Interviewer: The target is bacterioferritin, with this sequence: MSTIKVSAQLLDLLNKAIAREIQVTIQYMWQHVQWSGVKGFAVQDELKKIAITEMKHAEAIAERLFYLGGTPTTKPEPIFVGETLKEMIAQDTKDEEGAVKLYRQIIDIARKEGDETTNRLFRQILQDEEDHHDTFTSLLEEI

The starting minibinder is: MKKSKLPEWIFEVLINLLKIIVKHGIFDSKEVEKMVEKLEKNSDNPEGIWQGFEELWELLEDMMKEKEQ

Predicted structure:
Amino acid sequence: MSTIKVSAQLLDLLNKAIAREIQVTIQYMWQHVQWSGVKGFAVQDELKKIAITEMKHAEAIAERLFYLGGTPTTKPEPIFVGETLKEMIAQDTKDEEGAVKLYRQIIDIARKEGDETTNRLFRQILQDEEDHHDTFTSLLEEI
Amino acid sequence: MKKSKLPEWIFEVLINLLKIIVKHGIFDSKEVEKMVEKLEKNSDNPEGIWQGFEELWELLEDMMKEKEQ
């Protein structure tokens, strides 16, 4: 048995991360399918790419949480669809900002507890979330 | 085994996502049945769960494109 012991706080934060990843997976997927009529805009393509990435994040975090002895949640955080493109992308931007903050917290705690694998995992995920945030802010500037 | 529980977790997540999709009225019951069948087909194979996830995603995209026509 090679399992490192980590705090209940870290396990809870991993579950918050999972719930958020599940949330944005379906939120971005819904927006992708709903936004079929925007000419000259790659919004649908970006939303699909990001949704797929978030799904992979949820799986990776859940696998880590299982290894640590936790029980991954299956329930997303609340989903917001919005009525306009601007509302949808503004909410997506805020969701990515929240993820960046949460994941920086997880990275710091994992480092302090010696959980190098969780730390490495979330540094990789954080890079993706910062890229997503940049994408969404750029999209907001264009509409 | 902790990895042996990942396929069950993925299945529950997909079911919850389908419930949300149905609640918003995008798909009818026959379309949902197809999605459930895809998930069940892959539920017995832990390495096939990711493939089931991708197939569900593709099915959702195809079905949504058909509705927009």
């Amino acid at each position: 048995m090679s399992t490192i012991k980590v705090s209940a706080q870290l396990l809870d934060l991993l579950n918050k991360a999972i719930a958020r990843e599940i949330q944005v997976t379906i939120q971005y997927m819904w927006q992708h399918v709903q936004w079929s009529g925007v000419k000259g805009f790659a919004v649908q393509d970006e939303l699909k790419k990001i949704a797929i990435t978030e799904m992979k994040h949820a799986e990776a975090i859940a696998e880590r949480l299982f290894y640590l002895g936790g029980t991954p949640t299956t329930k997303p955080e609340p989903i917001f669809v919005g009525e306009t493109l601007k509302e949808m992308i503004a909410q997506d931007t805020k969701d990515e900002e929240g993820a960046v903050k949460l994941y920086r917290q997880i990275i710091d705690i994992a480092r302090k507890e010696g959980d190098e694998t969780t730390n490495r995992l979330f540094r990789q995920i954080l890079q993706d979330e910062e890229d997503h945030h940049d994408t969404f802010t750029s999209l907001l500037e264009e509409i | 085994m902790k990895k042996s529980k990942l396929p069950e977790w993925i299945f529950e997540v997909l079911i919850n996502l389908l419930k949300i999709i149905v609640k918003h009225g995008i798909f009818d019951s026959k379309e949902v049945e197809k999605m459930v069948e895809k998930l069940e087909k892959n539920s017995d194979n832990p390495e096939g769960i990711w493939q089931g996830f991708e197939e569900l995603w593709e099915l959702l995209e195809d079905m949504m494109k058909e509705k927009e026509q």

Designer: Every structure and every effect on binding here is computed, not measured.

Interviewer: The first step makes Leu6Lys and Glu68Lys in the binder. Leu6, in helix 1, rests against the target's Glu59, Glu63 and Phe66; Glu68, in helix 3, has no lasting contact. Is that a gain, a loss or neutral?

Designer: A predicted loss, so the starting design remains the parent sequence. The variant cannot be placed reliably on the target. Lysine may be a poor substitute for leucine against an aromatic ring, but either mutation could be responsible.

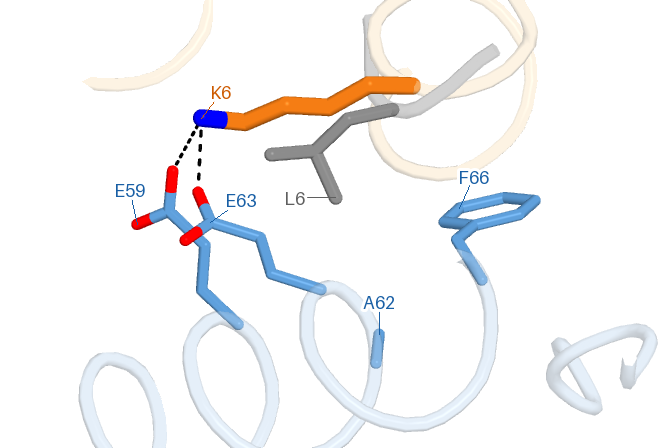
Leu6Lys near target Glu59, Glu63 and Phe66, with the old side chain gray, the new one orange and target residues blue, as in all close-ups. Here and below, any dashes link polar atoms that lie close in one sampled model; the description keeps to bonds found in a majority of the models.

Interviewer: Next come Leu6Val, at that same spot, and Phe53Ala, in helix 3, where the ring lies against target Met55. Does this variant bind less well than the parent sequence?

Designer: Yes, less well in the prediction, and its position on the target is uncertain. Both mutations shrink hydrophobic side chains, which could leave gaps at the interface. Neither is kept.

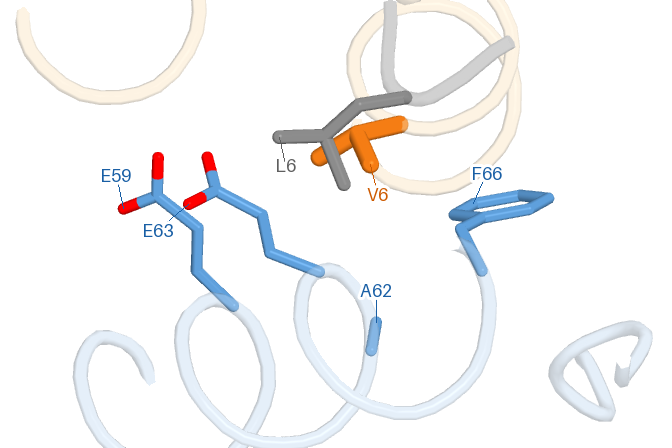
Leu6Val beside target Glu59, Ala62, Glu63 and Phe66.

Interviewer: In helix 3, binder Trp50 touches target Met55, Lys56 and Glu59, while Glu68 has no regular partner. Do Trp50Glu and Glu68Arg cost us anything?

Designer: No, they gain predicted binding, and both enter the parent sequence. Glu50 forms a salt bridge with target Lys56. Arg68 hydrogen-bonds to target Ser36 and the backbone of Val33 and Gln34, and binder Leu17 now meets target Ile22. Both new polar attachments plausibly help, though their shares cannot be separated.

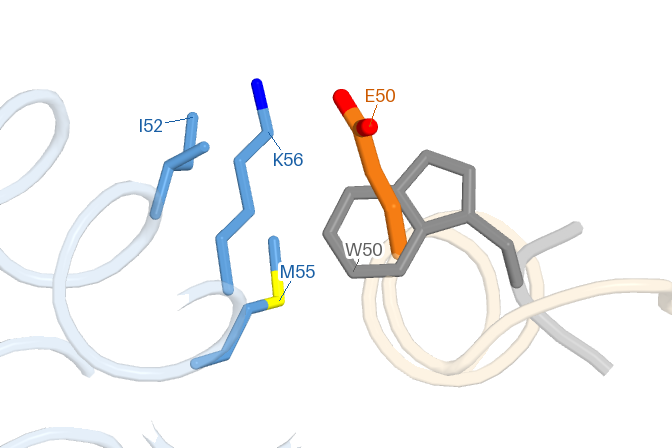
Trp50Glu near target Ile52, Met55 and Lys56, with the old binder laid onto the new pose.

Interviewer: In helix 1, binder Trp9 nestles among target Ala58, Glu59, Ala62, Phe66, Pro72 and Thr74, and hydrogen-bonds to the Thr73 backbone. Binder Glu12 touches target Thr74. How do you rate Trp9Val with Glu12Lys?

Designer: Very harmful, most likely, so both are dropped. No dependable pose emerges. Valine can neither fill the indole's space nor donate its hydrogen bond, but the charge reversal at position 12 may also matter.

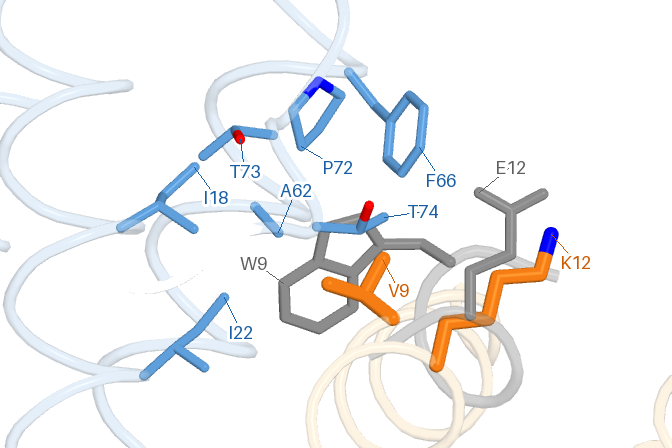
Trp9Val and Glu12Lys laid onto the earlier pose, near target Ile22, Phe66, Pro72, Thr73 and Thr74.

Interviewer: Trp9Arg changes that same tryptophan, alongside Trp57Val in helix 3, where the old ring contacts target Met29, His32, Lys48 and Ala51. Gain, loss or neutral?

Designer: A large predicted loss, with no trustworthy placement, and the parent sequence stays. Arginine brings charge to a largely nonpolar site, and valine offers much less surface than tryptophan. Either could undermine the fit.

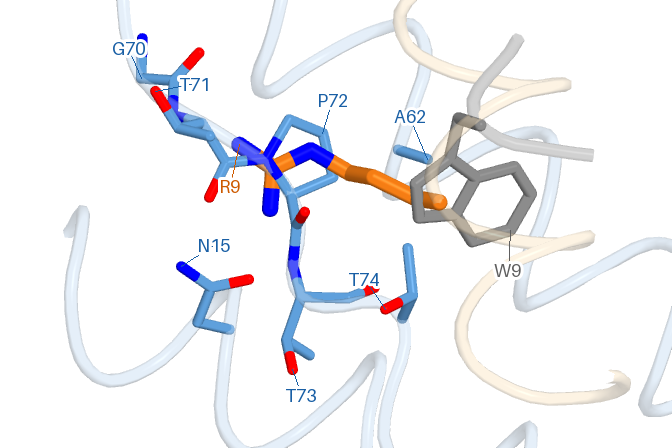
Trp9Arg laid onto the earlier pose, near target Ala62, Pro72, Thr73 and Thr74.

Interviewer: Now take Leu6Glu and Ile21Phe, both in helix 1. Leu6 still touches target Glu59, Glu63 and Phe66, and Ile21 touches target Trp30. Does the variant bind less well?

Designer: Yes, the computed binding is weaker, and it is set aside. Glu6 loses Phe66 and sits close to the two target glutamates, which probably repel it. Phe21 reaches target Ile26, Met29 and Trp30. Hydrogen bonds also disappear between the binder's Ile49 backbone and target Glu59, and between binder Arg68 and the target's Val33 backbone.

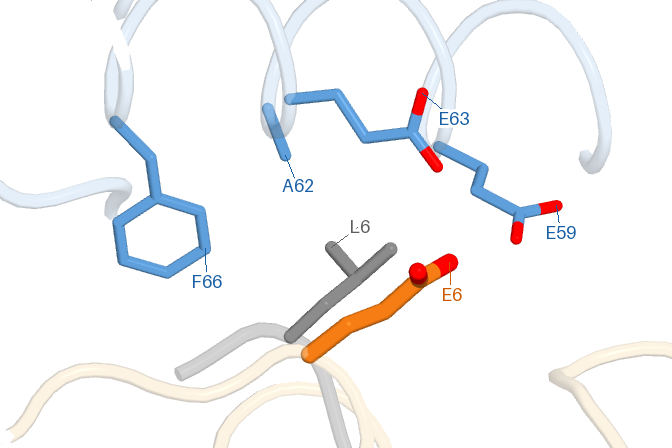
Leu6Glu beside target Glu59, Glu63 and Phe66.

Interviewer: Binder Phe53 currently lies against target Thr25, Met29 and Met55. Does Phe53Leu alone cost us anything?

Designer: Yes, predicted binding is lost, so phenylalanine stays. Leucine keeps target Thr25 and Met55 but trades Met29 for Ile52, and the same hydrogen bonds from binder Ile49 and Arg68 vanish. The broad ring seems to span the two methionines better than a branched chain does.

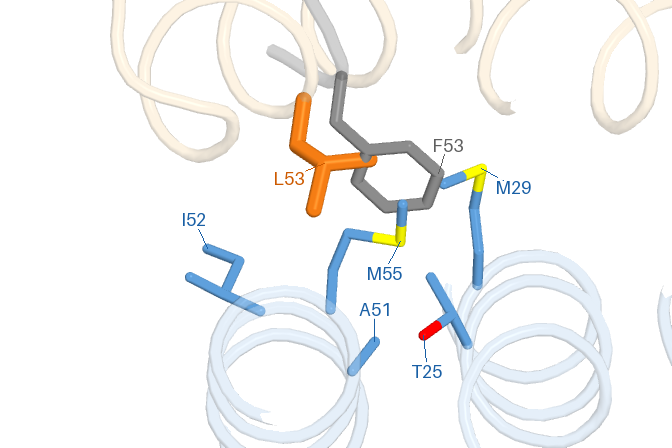
Phe53Leu among target Thr25, Met29, Ile52 and Met55.

Interviewer: Binder Glu12 touches target Thr74, and binder Glu50 has its salt bridge to target Lys56. Rate Glu12Gln with Glu50Gln.

Designer: Harmful, most likely, and neither is carried forward. Gln12 still touches Thr74, while Gln50 makes a hydrogen bond to Lys56 in place of the salt bridge. Losing the ion pair could matter, but two negative charges go at once, so position 50 cannot be singled out.

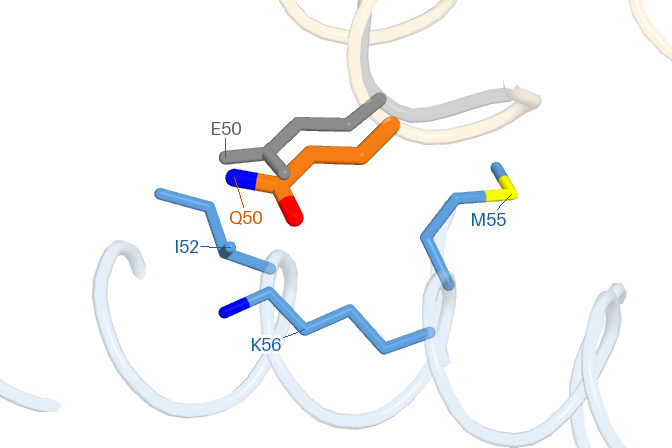
Glu50Gln near target Ile52, Met55 and Lys56.

Interviewer: Binder Val13, in helix 1, sits against target Ile22 and Thr74. Would you label Val13Asn a gain, a loss or neutral?

Designer: A large predicted loss, so valine is retained. The variant has no reliable bound arrangement. Asparagine is not much bigger, but its amide probably gives up water without finding good hydrogen-bond partners beside the target's isoleucine.

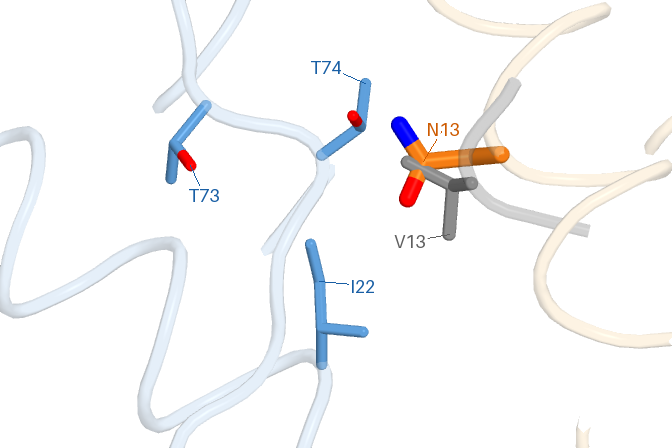
Val13Asn beside target Ile22, Thr73 and Thr74.

Interviewer: The binder's own Ile26 is in a loop and makes no consistent contact. Does the Ile26Met variant bind less well?

Designer: No, it is expected to bind about as well, and the parent sequence is unchanged. Methionine finds no lasting partner either, which may be why this hydrophobic swap is tolerated.

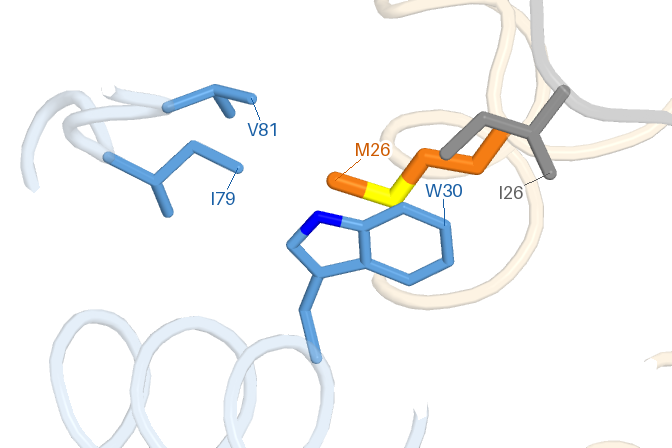
Binder Ile26Met with target Trp30, Ile79 and Val81.

Interviewer: Binder Glu61, in helix 3, hydrogen-bonds to target His32. Does Glu61Arg cost us anything?

Designer: No, it brings a large predicted gain and joins the parent sequence. Arginine also hydrogen-bonds to His32, and the bond from the binder's Ile49 backbone to target Glu59 is lost, so the contacts don't explain the improvement. Arginine's reach or charge might suit this region, but that is conjecture.

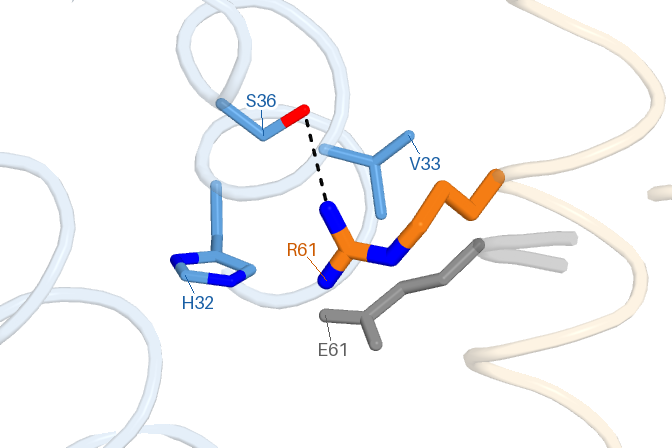
Glu61Arg near target His32, Val33 and Ser36.

Interviewer: Binder Leu17, in helix 1, touches target Ile26, and Arg61 has that bond to target His32. How do you rate Leu17Phe with Arg61Glu?

Designer: Very harmful, most likely; both are discarded. Phe17 touches target Ile26 and Met29, and Glu61 keeps the His32 bond. Nearby contacts rearrange, with binder His24 and Leu60 leaving target Trp30. Undoing the previous mutation probably accounts for much of the decline, so phenylalanine's own effect is unclear.

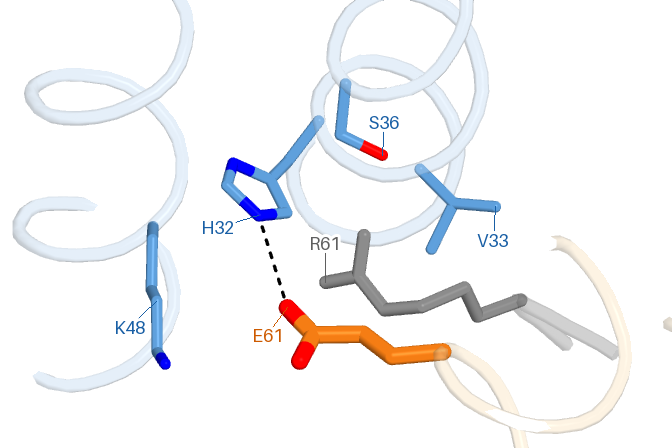
Arg61Glu near target His32, Val33, Ser36 and Lys48.

Interviewer: Ile21Phe comes with Arg61Lys. In this parent sequence Ile21 touches target Ile26, and Arg61 bonds to target His32. Gain, loss or neutral?

Designer: A large computed loss, so neither stays. Phe21 contacts target Ile26 and Trp30, while Lys61 has no stable partner. Among other shifts, binder His24 and Leu60 again leave Trp30, and binder Leu6 leaves target Phe66. Lysine may not replace arginine's hydrogen bonding, or the bulkier ring may displace its neighbours.

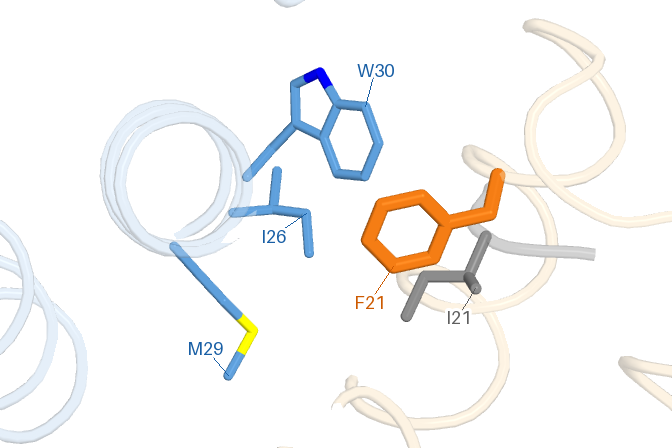
Ile21Phe beside target Ile26, Met29 and Trp30.

Interviewer: Consider Glu12Ile and Glu54Arg. Glu12 leans on target Thr74, while Glu54, in helix 3, has no persistent contact. Does this variant bind less well?

Designer: Yes, far less well by prediction, and the parent sequence stands. Ile12 still touches Thr74, and Arg54 finds no regular partner. Binder Met63 loses target Trp30, while binder Ile20 and Leu56 pick up target Pro76 and Met29, respectively. Those changes hardly explain so large a drop; the shift toward positive charge might contribute.

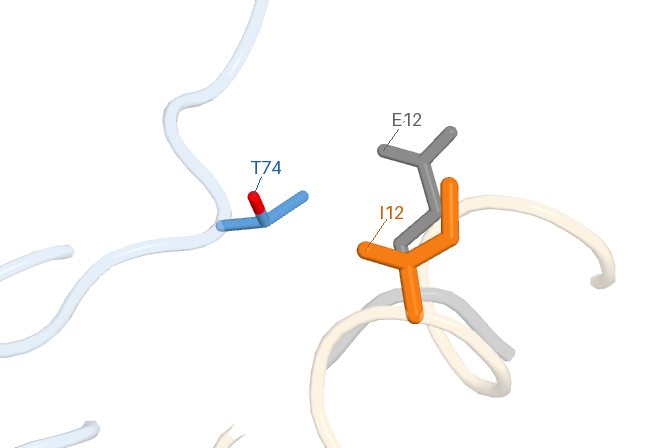
Glu12Ile beside target Thr74.

Interviewer: Binder Trp57 now covers target Met29, His32, Lys48, Ala51 and Ile52. Does Trp57Phe cost us anything?

Designer: Yes, a great deal of predicted binding, so tryptophan stays. Phenylalanine keeps target Met29, His32 and Lys48 but no longer reaches Ala51 or Ile52. Binder Met63 also loses target Trp30, while binder Ile20 gains target Pro76. The site apparently favors the larger indole over a single aromatic ring.

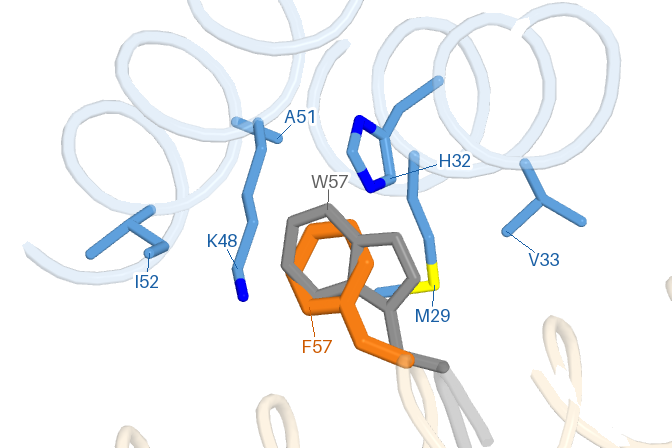
Trp57Phe among target Met29, His32, Lys48, Ala51 and Ile52.

Interviewer: Binder Leu6 now touches target Glu59 and Phe66, and binder Ile49, in helix 3, touches target Met55. Rate Leu6Met with Ile49Leu.

Designer: Beneficial, most likely, and both go into the parent sequence. Met6 lies against target Ala62, Glu63 and Phe66, and Leu49 against target Met55 and Glu59. Reshaping these side chains while keeping them hydrophobic may improve the fit, though neither earns the credit alone. The salt bridge from binder Glu50 to target Lys56 disappears, so it seems dispensable here.

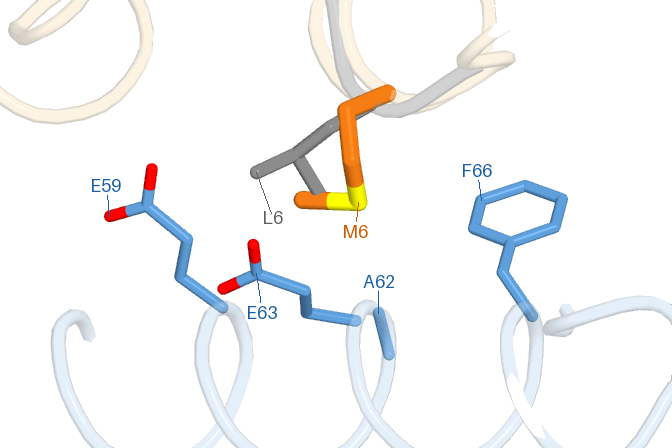
Leu6Met beside target Glu59, Ala62, Glu63 and Phe66.

Interviewer: Binder Glu12 still rests on target Thr74, while Arg61 now only grazes target Val33. Is Glu12Gln with Arg61Lys a gain, a loss or neutral?

Designer: A large predicted loss, and both are left behind. Gln12 keeps Thr74, while Lys61 sits near target Lys48, where the positive charges may repel. Binder Leu60 and Met63 lose target Trp30, as binder Ile20 and His24 gain contacts on the target loop bearing Ile79. This pair alone can't tell us which mutation matters.

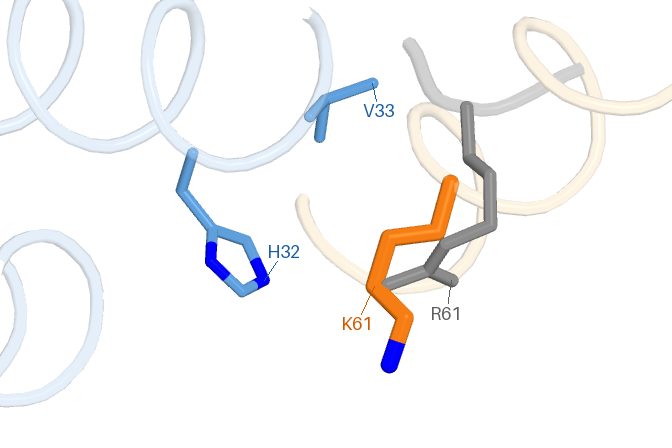
Arg61Lys near target His32 and Val33.

Interviewer: Then take Glu12Gln by itself, at that contact with target Thr74. Does it bind less well than the parent sequence?

Designer: Yes, far less well in the prediction, so glutamate stays. Glutamine touches Thr74 too, leaving the contacts no help as an explanation. Since the two side chains are so similar in shape, the negative charge probably matters. This mutation could also account for the previous step's loss without any contribution from lysine.

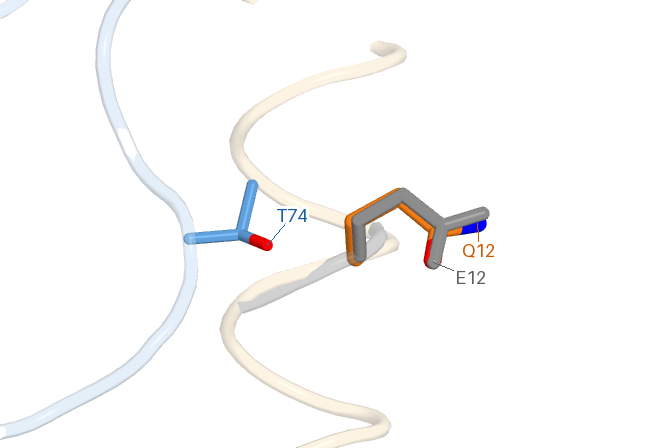
Glu12Gln beside target Thr74.

Interviewer: Which design comes out best overall?

Designer: The one carrying Leu6Met, Ile49Leu, Trp50Glu, Glu61Arg and Glu68Arg. It is predicted to bind far better than the start, with a confidently modelled interface. Its sequence is: MKKSKMPEWIFEVLINLLKIIVKHGIFDSKEVEKMVEKLEKNSDNPEGLEQGFEELWELLRDMMKEKRQ

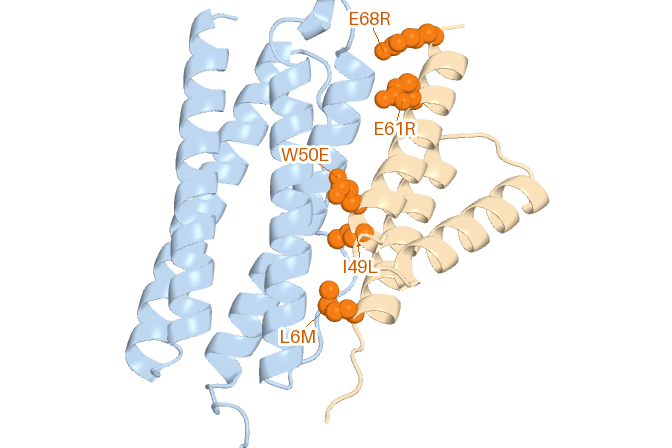
The whole final complex, with the target pale blue, the binder pale orange and side chains that differ from the start as orange spheres.

Interviewer: So what does this target want from a binder?

Designer: The predictions favor a mostly hydrophobic face built from two helices. On helix 1, that means Trp9 between target Ala62, Phe66 and Pro72, bonding to the Thr73 backbone, and a small nonpolar Val13 against target Ile22. Binder Met6 meets target Phe66, while Leu17 and Ile21 cover target Ile26. Beside target Thr74, glutamate is favored at binder position 12, and binder Asn16 supplies hydrogen bonding, though no step tests it.

On helix 3, they favor large aromatics: Phe53 against target Thr25 and Met55, and Trp57 against target Met29, His32 and Lys48. Arginine is strongly preferred to glutamate at binder position 61, for reasons the contacts leave open. Binder Leu49 and Glu50, by target Met55, and Arg68, bonding to the target's Gln34 backbone, are supported only as members of pairs, as is Met6.

The clearest things to avoid in the binder are a polar amide at position 13, neutralizing Glu12, and shrinking Phe53 or Trp57. Paired mutations also argue against replacing Trp9 or putting a charge at position 6. Even a conservative swap that keeps its contact can cost a great deal of predicted binding.